# Tuning a nanobody against a DUF600 family protein

The surface this nanobody covers combines strands, a helical stretch and loops, with leucines exposed among polar and charged side chains. It belongs to a DUF600 family protein from Burkholderiaceae.

Target: MNDHATELVIALAKHVIGQMQITFSGWSEVYIRFDAPSDFQHGVRASYATTSGVQLISTTQHRDFIDGIMRIGTQLRDALSNNGRKFCVGLLRANSRFSYRMDYEWDDPTKWNITKLNGASGFPDGLDALAPLD

Starting nanobody: QVQLQESGGGLVQAGGSLRLSCAASGYTVSFADMGWYRQAPGKEREFVAAIYDDGFTEYADSVKGRFTISRDNAKNTVYLQMNSLKPEDTAVYYCAAVSSDGEQKEYWGQGTQVTVSS

Predicted complex (target, then binder):
């Protein structure tokens, strides 16, 4: 189980970093929020940092990228299931030096929200409570 | 210049319903994230509901189960269906949206008054 989850996180990080190198320029960190309030409702939000600020990644303009994240995120929920309990939000953070970390939230489905509404930055909300990447 | 315009506000008795709409005037901009906020007299503006680029929705606890946000992407319009209205819902309701293009700018409407009488 843990070995399978580790392989899935590696696959997710490779998928994300690979796409970032091909499609986006000038990025320093990328943020991927996989949310799953139930087994039947999943979403992906993403953003990346540059020297000019934070950019949201459009889910409609990058369907293959988003679909790959959705598939791996769903597999991660199953792999990390504990007595039928599954995480409701997963956050992958990665940088252009290929450092990455996966964090999970099990209770609060609003954790690490990524938006620019109401002056929000586009960083995951609450990011500064997490240890920085290397 | 893009401006958001709310409509559908008004006076309604407690227990009643209203449907708010918000659309961009002077078309040319697609929106990714859209939301509703409200401000009662003497209070800070507060979050009501949002609908995000991926279709995910979020609601303030005070309105869960009573309000429903939706969007019509073809019309670039967001809606707020408000059911089981209470006097505490009395406020000016504002629409906000973030453009999906390069600068990802945020736009606000001028607001529509909702008054819920007992």

All structures and binding effects here are computed, not measured. Numbering is sequential along each chain rather than by antibody convention. Each mutant is built on and compared with the template, the best design so far. Residues are the nanobody's unless assigned to the target.

## F31L

Problem: What does a smaller hydrophobic residue do in CDR1?

Solution: F31L is predicted to diminish binding. Phe31 has no stable partner, and Leu31 only grazes target Thr60, while Ser100 gains packing against target Ser58. These contacts leave the decline unexplained.

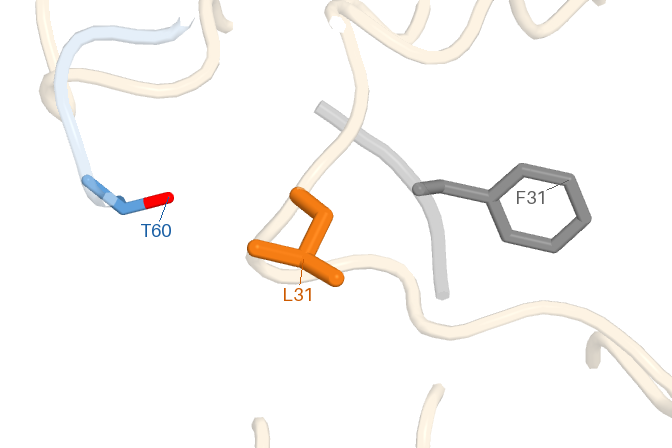
F31L beside target Thr60, with the old side chain gray, the new orange and the target blue. Dashes in these pictures mark polar contacts in a single prediction; some don't hold up in repeat predictions, and the text doesn't count them.

## Y52N+D53W

Problem: How does redistributing bulk in CDR2 fare?

Solution: The predicted effect of Y52N+D53W is strongly negative. In the template, Tyr52 hydrogen-bonds to target Asn113 and Asp53 to target Thr59. The mutant cannot be placed reliably, so its contacts are unknown.

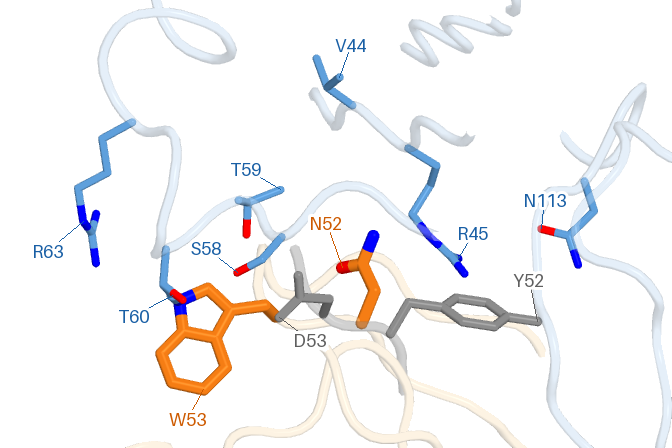
Y52N+D53W with target Arg45, Thr59 and Asn113.

## S100L

Problem: What if a CDR3 serine becomes leucine?

Solution: S100L is predicted to boost binding and enters the template. Ser100 lacks a lasting contact, whereas Leu100 rests against target Leu56 and Ser58, probably burying nonpolar surface. Elsewhere, Asp53 rearranges its hydrogen bonds, and bonds to target Asn113 and Thr115 disappear.

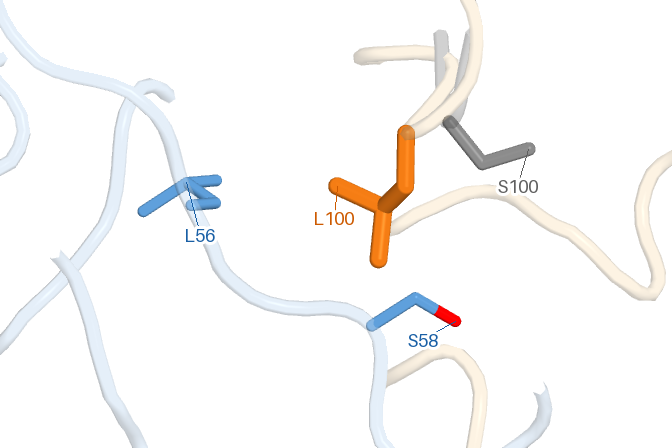
S100L with target Leu56 and Ser58.

## V98I+L100Y

Problem: What do larger CDR3 side chains bring?

Solution: V98I+L100Y has a negative predicted effect. Ile98 retains valine's partners, target Lys116 and Leu117. Tyr100 adds packing against target Ile57 and a hydrogen bond to target Arg45, but Asp101 loses its bond to target Gln61. The bulk may displace the loop.

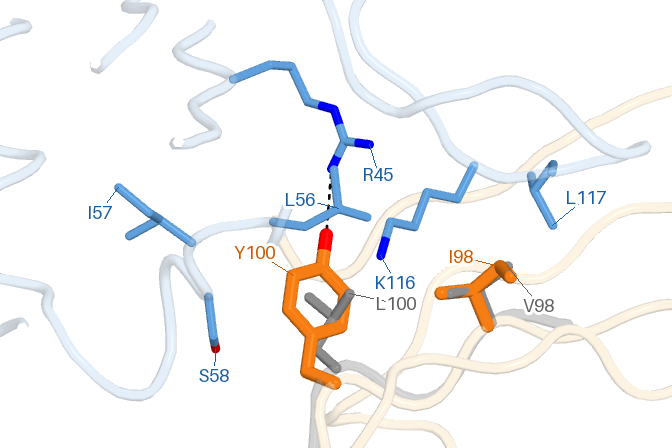
V98I+L100Y with target Arg45, Leu56, Lys116 and Leu117.

## V29F+F56Y

Problem: Do an extra CDR1 ring and CDR2 hydroxyl matter?

Solution: The predicted effect is positive, and V29F+F56Y is carried forward. Phe56 only skims the surface, while Tyr56 hydrogen-bonds to target Asp35 and lies against target Gln41, His42 and Gly43. Position 29 has no consistent contact either way, though nearby Phe31 gains target Gln61. The hydroxyl plausibly anchors the ring, but neither change is tested alone.

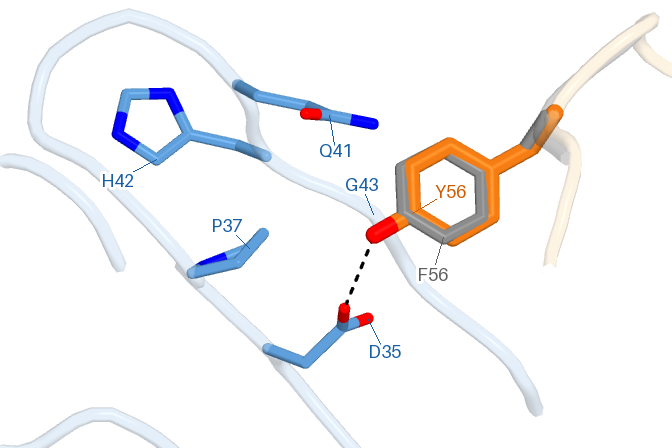
F56Y with target Asp35, Gln41, His42 and Gly43.

## F31H+V98F

Problem: What follows from histidine in CDR1 and phenylalanine in CDR3?

Solution: F31H+V98F is predicted to diminish binding sharply. The nanobody docks differently: position 31 moves from target Thr60 and Gln61 to Gln41, and position 98 from target Lys116 and Leu117 to Thr60 and Arg63. Perhaps a ring cannot fit valine's space.

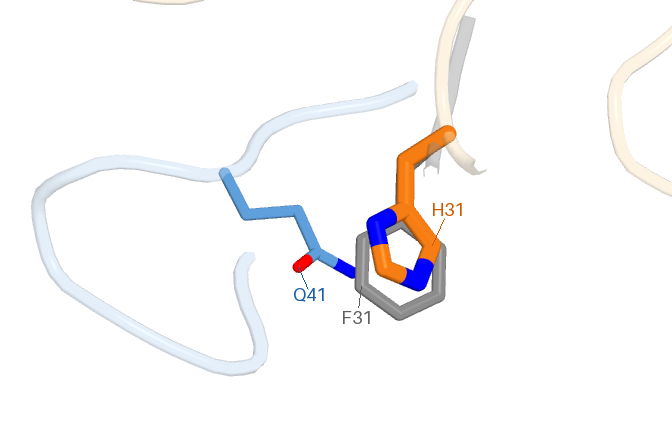
F31H with target Gln41.

## D54R+Y56R

Problem: How does the target receive two CDR2 arginines?

Solution: For D54R+Y56R, the predicted effect is strongly negative. Arg54 and Arg56 form salt bridges with target Asp67 and Asp35, respectively. However, tyrosine's broad packing vanishes and Arg54 approaches the positive target Arg63, costs that may outweigh the new pairings.

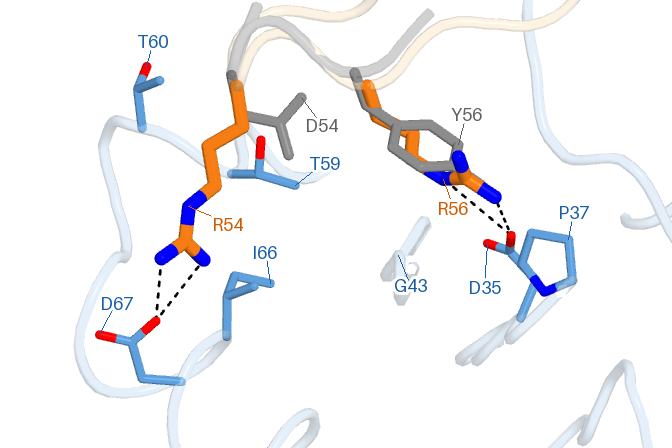
D54R+Y56R with target Asp35, Thr59 and Asp67.

## A96I

Problem: What does enlarging the base of CDR3 do?

Solution: A96I is predicted to diminish binding. Ala96 just brushes target Leu117, whereas Ile96 presses against it and target Asn118. The added contact may amount to crowding.

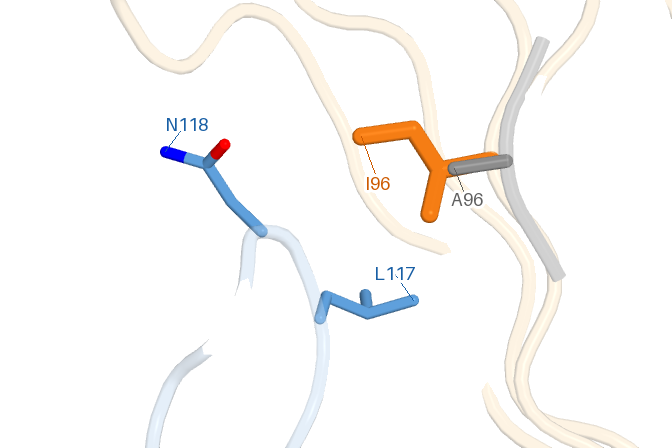
A96I with target Leu117 and Asn118.

## F31L+M34S

Problem: What happens when two CDR1 residues shrink?

Solution: F31L+M34S is predicted to boost binding, and both changes join the template. Leu31 keeps phenylalanine's packing against target Thr60 and Gln61, and Ser34, like methionine, hardly reaches target Leu117. Asp53 gains a backbone hydrogen bond to target Thr60, suggesting better seating. Since F31L alone fares worse in the starting design, M34S or the intervening changes may matter.

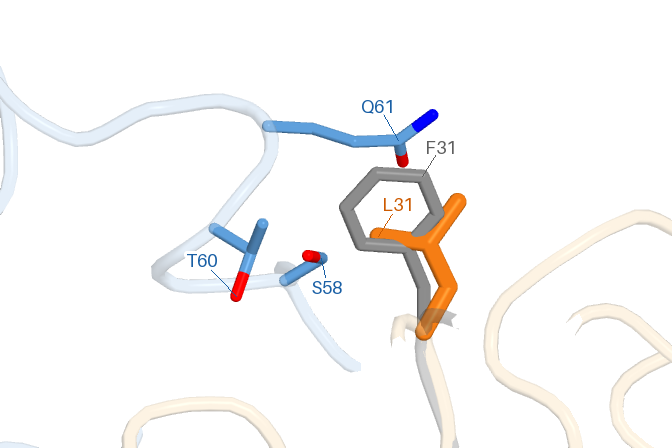
F31L with target Ser58, Thr60 and Gln61.

## D54E+Q104D

Problem: How do a longer CDR2 acid and a new CDR3 acid fare?

Solution: D54E+Q104D has a strongly negative predicted effect. Glu54 still meets target Thr59. Asp104 turns glutamine's hydrogen bond with target Lys116 into a salt bridge but loses target Gln55, while Tyr56 loses target Gln41. Fit may count for more than charge here.

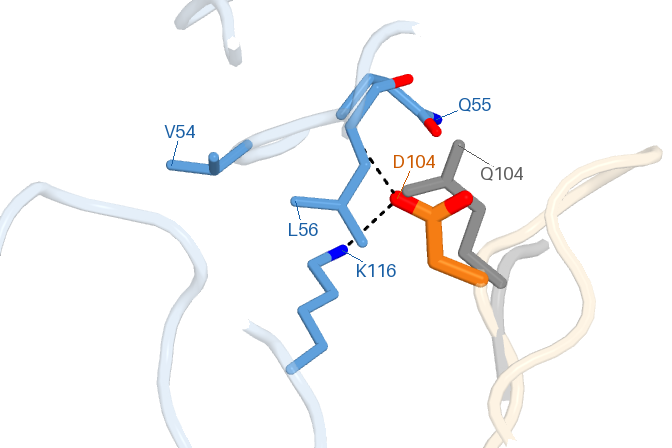
Q104D with target Gln55, Leu56 and Lys116.

## S30R+E106D

Problem: What about arginine in CDR1 with a shorter CDR3 acid?

Solution: The predicted effect of S30R+E106D is neutral, so the template stays. Position 30 remains marginal to target Thr60. Asp106 gives up packing against target Leu117 and Asn118 but preserves hydrogen bonds to the target backbone at Asn118 and Gly119, which may suffice.

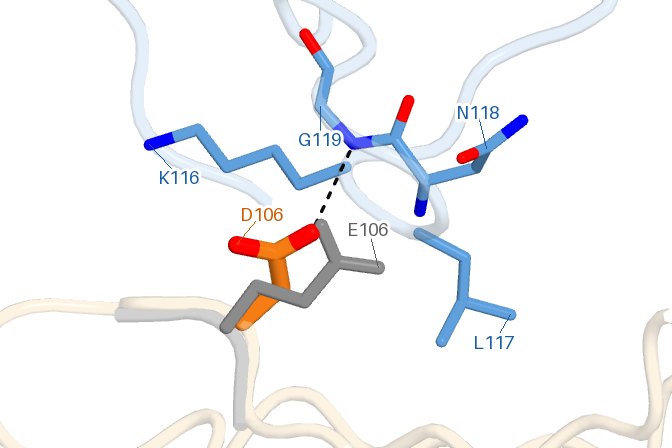
E106D with target Leu117, Asn118 and Gly119.

## L31F+E106N

Problem: What if phenylalanine returns and position 106 loses its charge?

Solution: L31F+E106N is predicted to diminish binding. Phe31 merely grazes target Gln61, forfeiting leucine's packing. Asn106 bonds to the target backbone at Lys116, Asn118 and Gly119 but lacks glutamate's packing. Either change could be responsible.

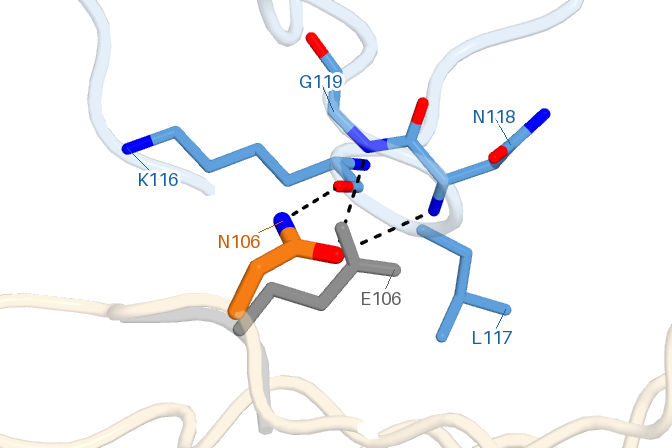
E106N with target Lys116, Asn118 and Gly119.

## D33S+A96T

Problem: How do small hydroxyl residues serve in CDR1 and CDR3?

Solution: The predicted effect of D33S+A96T is negative. Ser33 loses aspartate's salt bridge with target Arg45 and most of its contact with target Leu117. Thr96, like alanine, scarcely meets that leucine, so the missing bridge is the likelier cause.

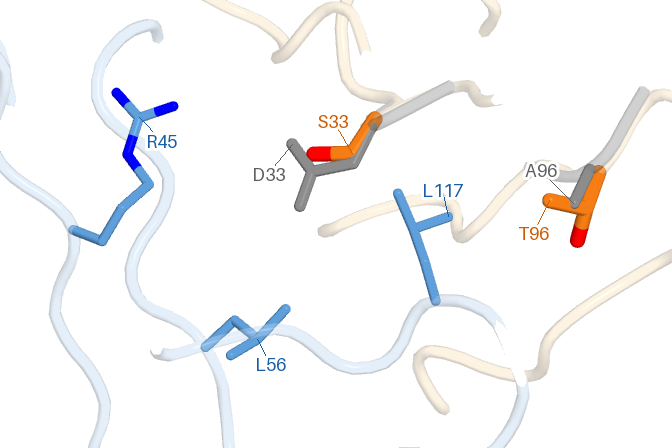
D33S+A96T with target Arg45 and Leu117.

## D53L

Problem: What happens when a CDR2 aspartate turns nonpolar?

Solution: D53L is predicted to diminish binding greatly. Asp53 hydrogen-bonds to target Ser58 and Thr60 and to the target backbone at Thr59 and Thr60. Leu53 retains only packing against target Ser58, and Leu31, Tyr37 and Tyr56 also lose contacts. The polar network appears to position the wider interface.

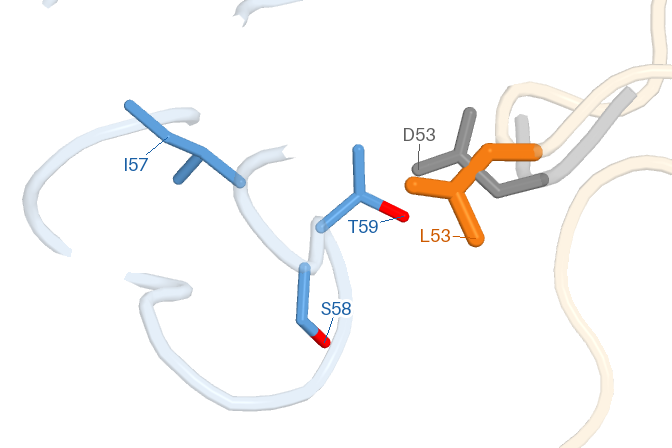
D53L with target Ile57, Ser58 and Thr59.

## D53V+D54E

Problem: How does valine fare beside a longer acid?

Solution: D53V+D54E gives a strongly negative predicted effect. Glu54 gains a salt bridge with target Arg45 and a hydrogen bond to target Thr59. That apparently cannot compensate as Val53 abandons aspartate's network and Tyr56 loses its bond to target Asp35.

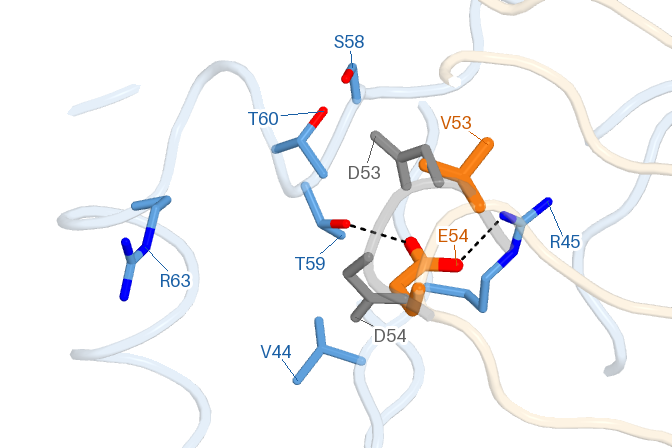
D53V+D54E with target Arg45, Thr59 and Thr60.

## Y52V+G102D

Problem: Does removing a CDR2 ring while adding a CDR3 acid matter?

Solution: Y52V+G102D leaves predicted binding essentially unchanged and is not kept. Val52 leans on target Arg45 as tyrosine does, suggesting the ring is dispensable. Asp102 turns glycine's faint contact with target Gln55 into a backbone hydrogen bond.

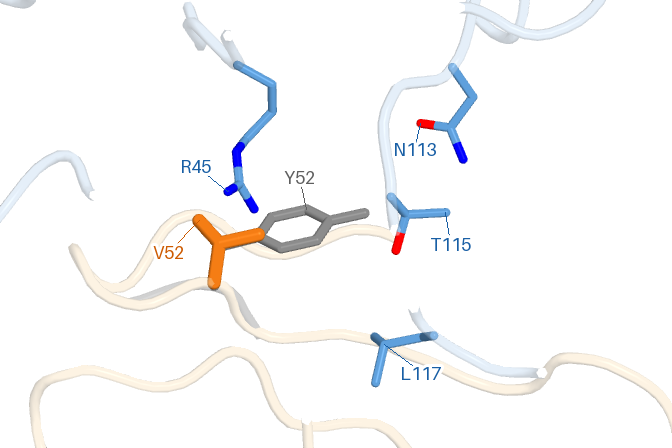
Y52V with target Arg45, Asn113 and Thr115.

## L31A

Problem: What does trimming position 31 to a methyl group do?

Solution: L31A is predicted to diminish binding. Alanine only skims target Thr60 and Gln61, probably too short to fill leucine's place. Asp101 gains a hydrogen bond to target Gln61, but Asp53 loses its backbone bond to target Thr60.

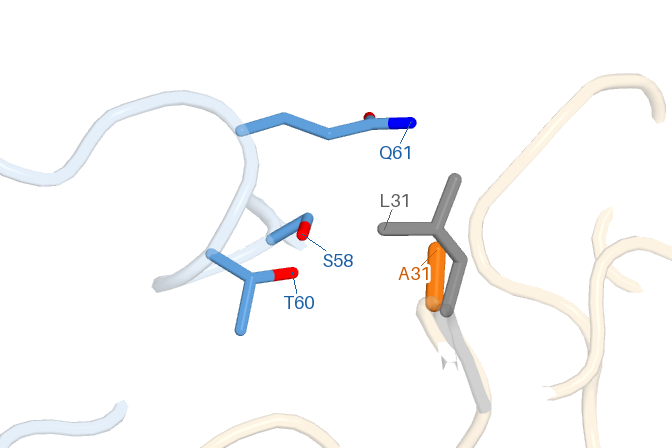
L31A with target Ser58, Thr60 and Gln61.

## D53Y+L100T

Problem: What comes of tyrosine in CDR2 and threonine in CDR3?

Solution: The predicted effect of D53Y+L100T is strongly negative. Thr100 keeps leucine's partners. Tyr53 trades aspartate's network for packing against target Arg45 and Thr59 and a bond to the backbone of target Ile57, probably a poor exchange. Tyr56 also loses its bond to target Asp35.

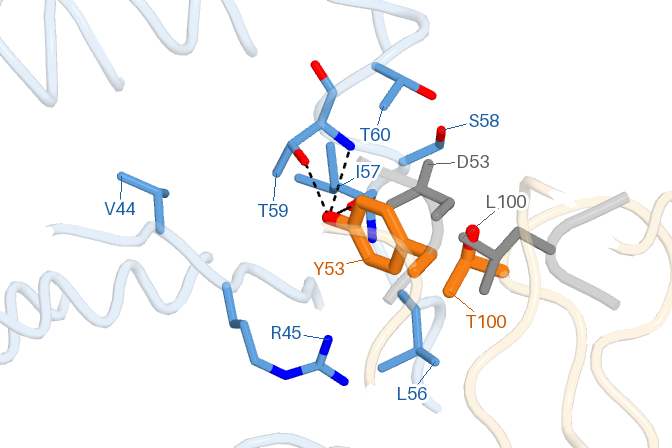
D53Y+L100T with target Arg45, Leu56, Ile57 and Thr59.

## V29F+F31L+M34S+F56Y+S100L

The best design carries these changes and is predicted to bind far better than the start, with a confidently modelled interface.

Final nanobody: QVQLQESGGGLVQAGGSLRLSCAASGYTFSLADSGWYRQAPGKEREFVAAIYDDGYTEYADSVKGRFTISRDNAKNTVYLQMNSLKPEDTAVYYCAAVSLDGEQKEYWGQGTQVTVSS

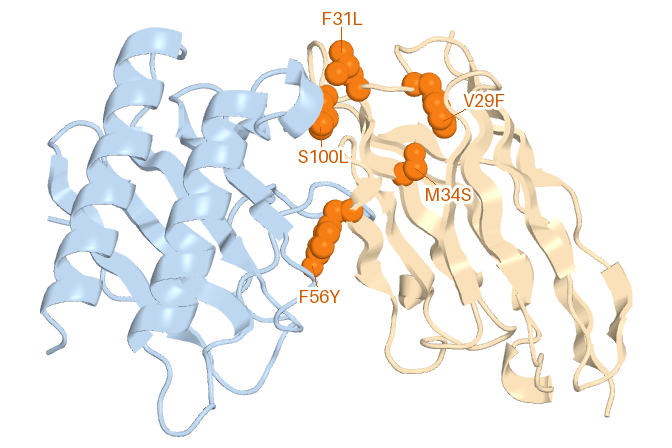
The final complex, with the target pale blue, the nanobody pale orange and changed side chains as orange spheres.

## What this target wants

The predictions most clearly favor Asp53, a short hydrogen-bond acceptor facing target Ser58 through Thr60: every mutant replacing it fares far worse. They also favor leucine at 100 against target Leu56, leucine at 31 in the final background and, on evidence from paired changes, tyrosine at 56 beside target Asp35 and an acid at 33 opposite target Arg45.

Along the target loop from Lys116 to Gly119, the favored arrangement keeps compact Ala96 and Val98, polar Gln104 and an acid at 106, supported by framework Tyr37, Arg45 and Trp108. Positions 30, 52 and 102 appear more tolerant. The predictions discourage extra bulk at 96 and 98, and new salt bridges bought at the expense of existing packing and hydrogen bonds.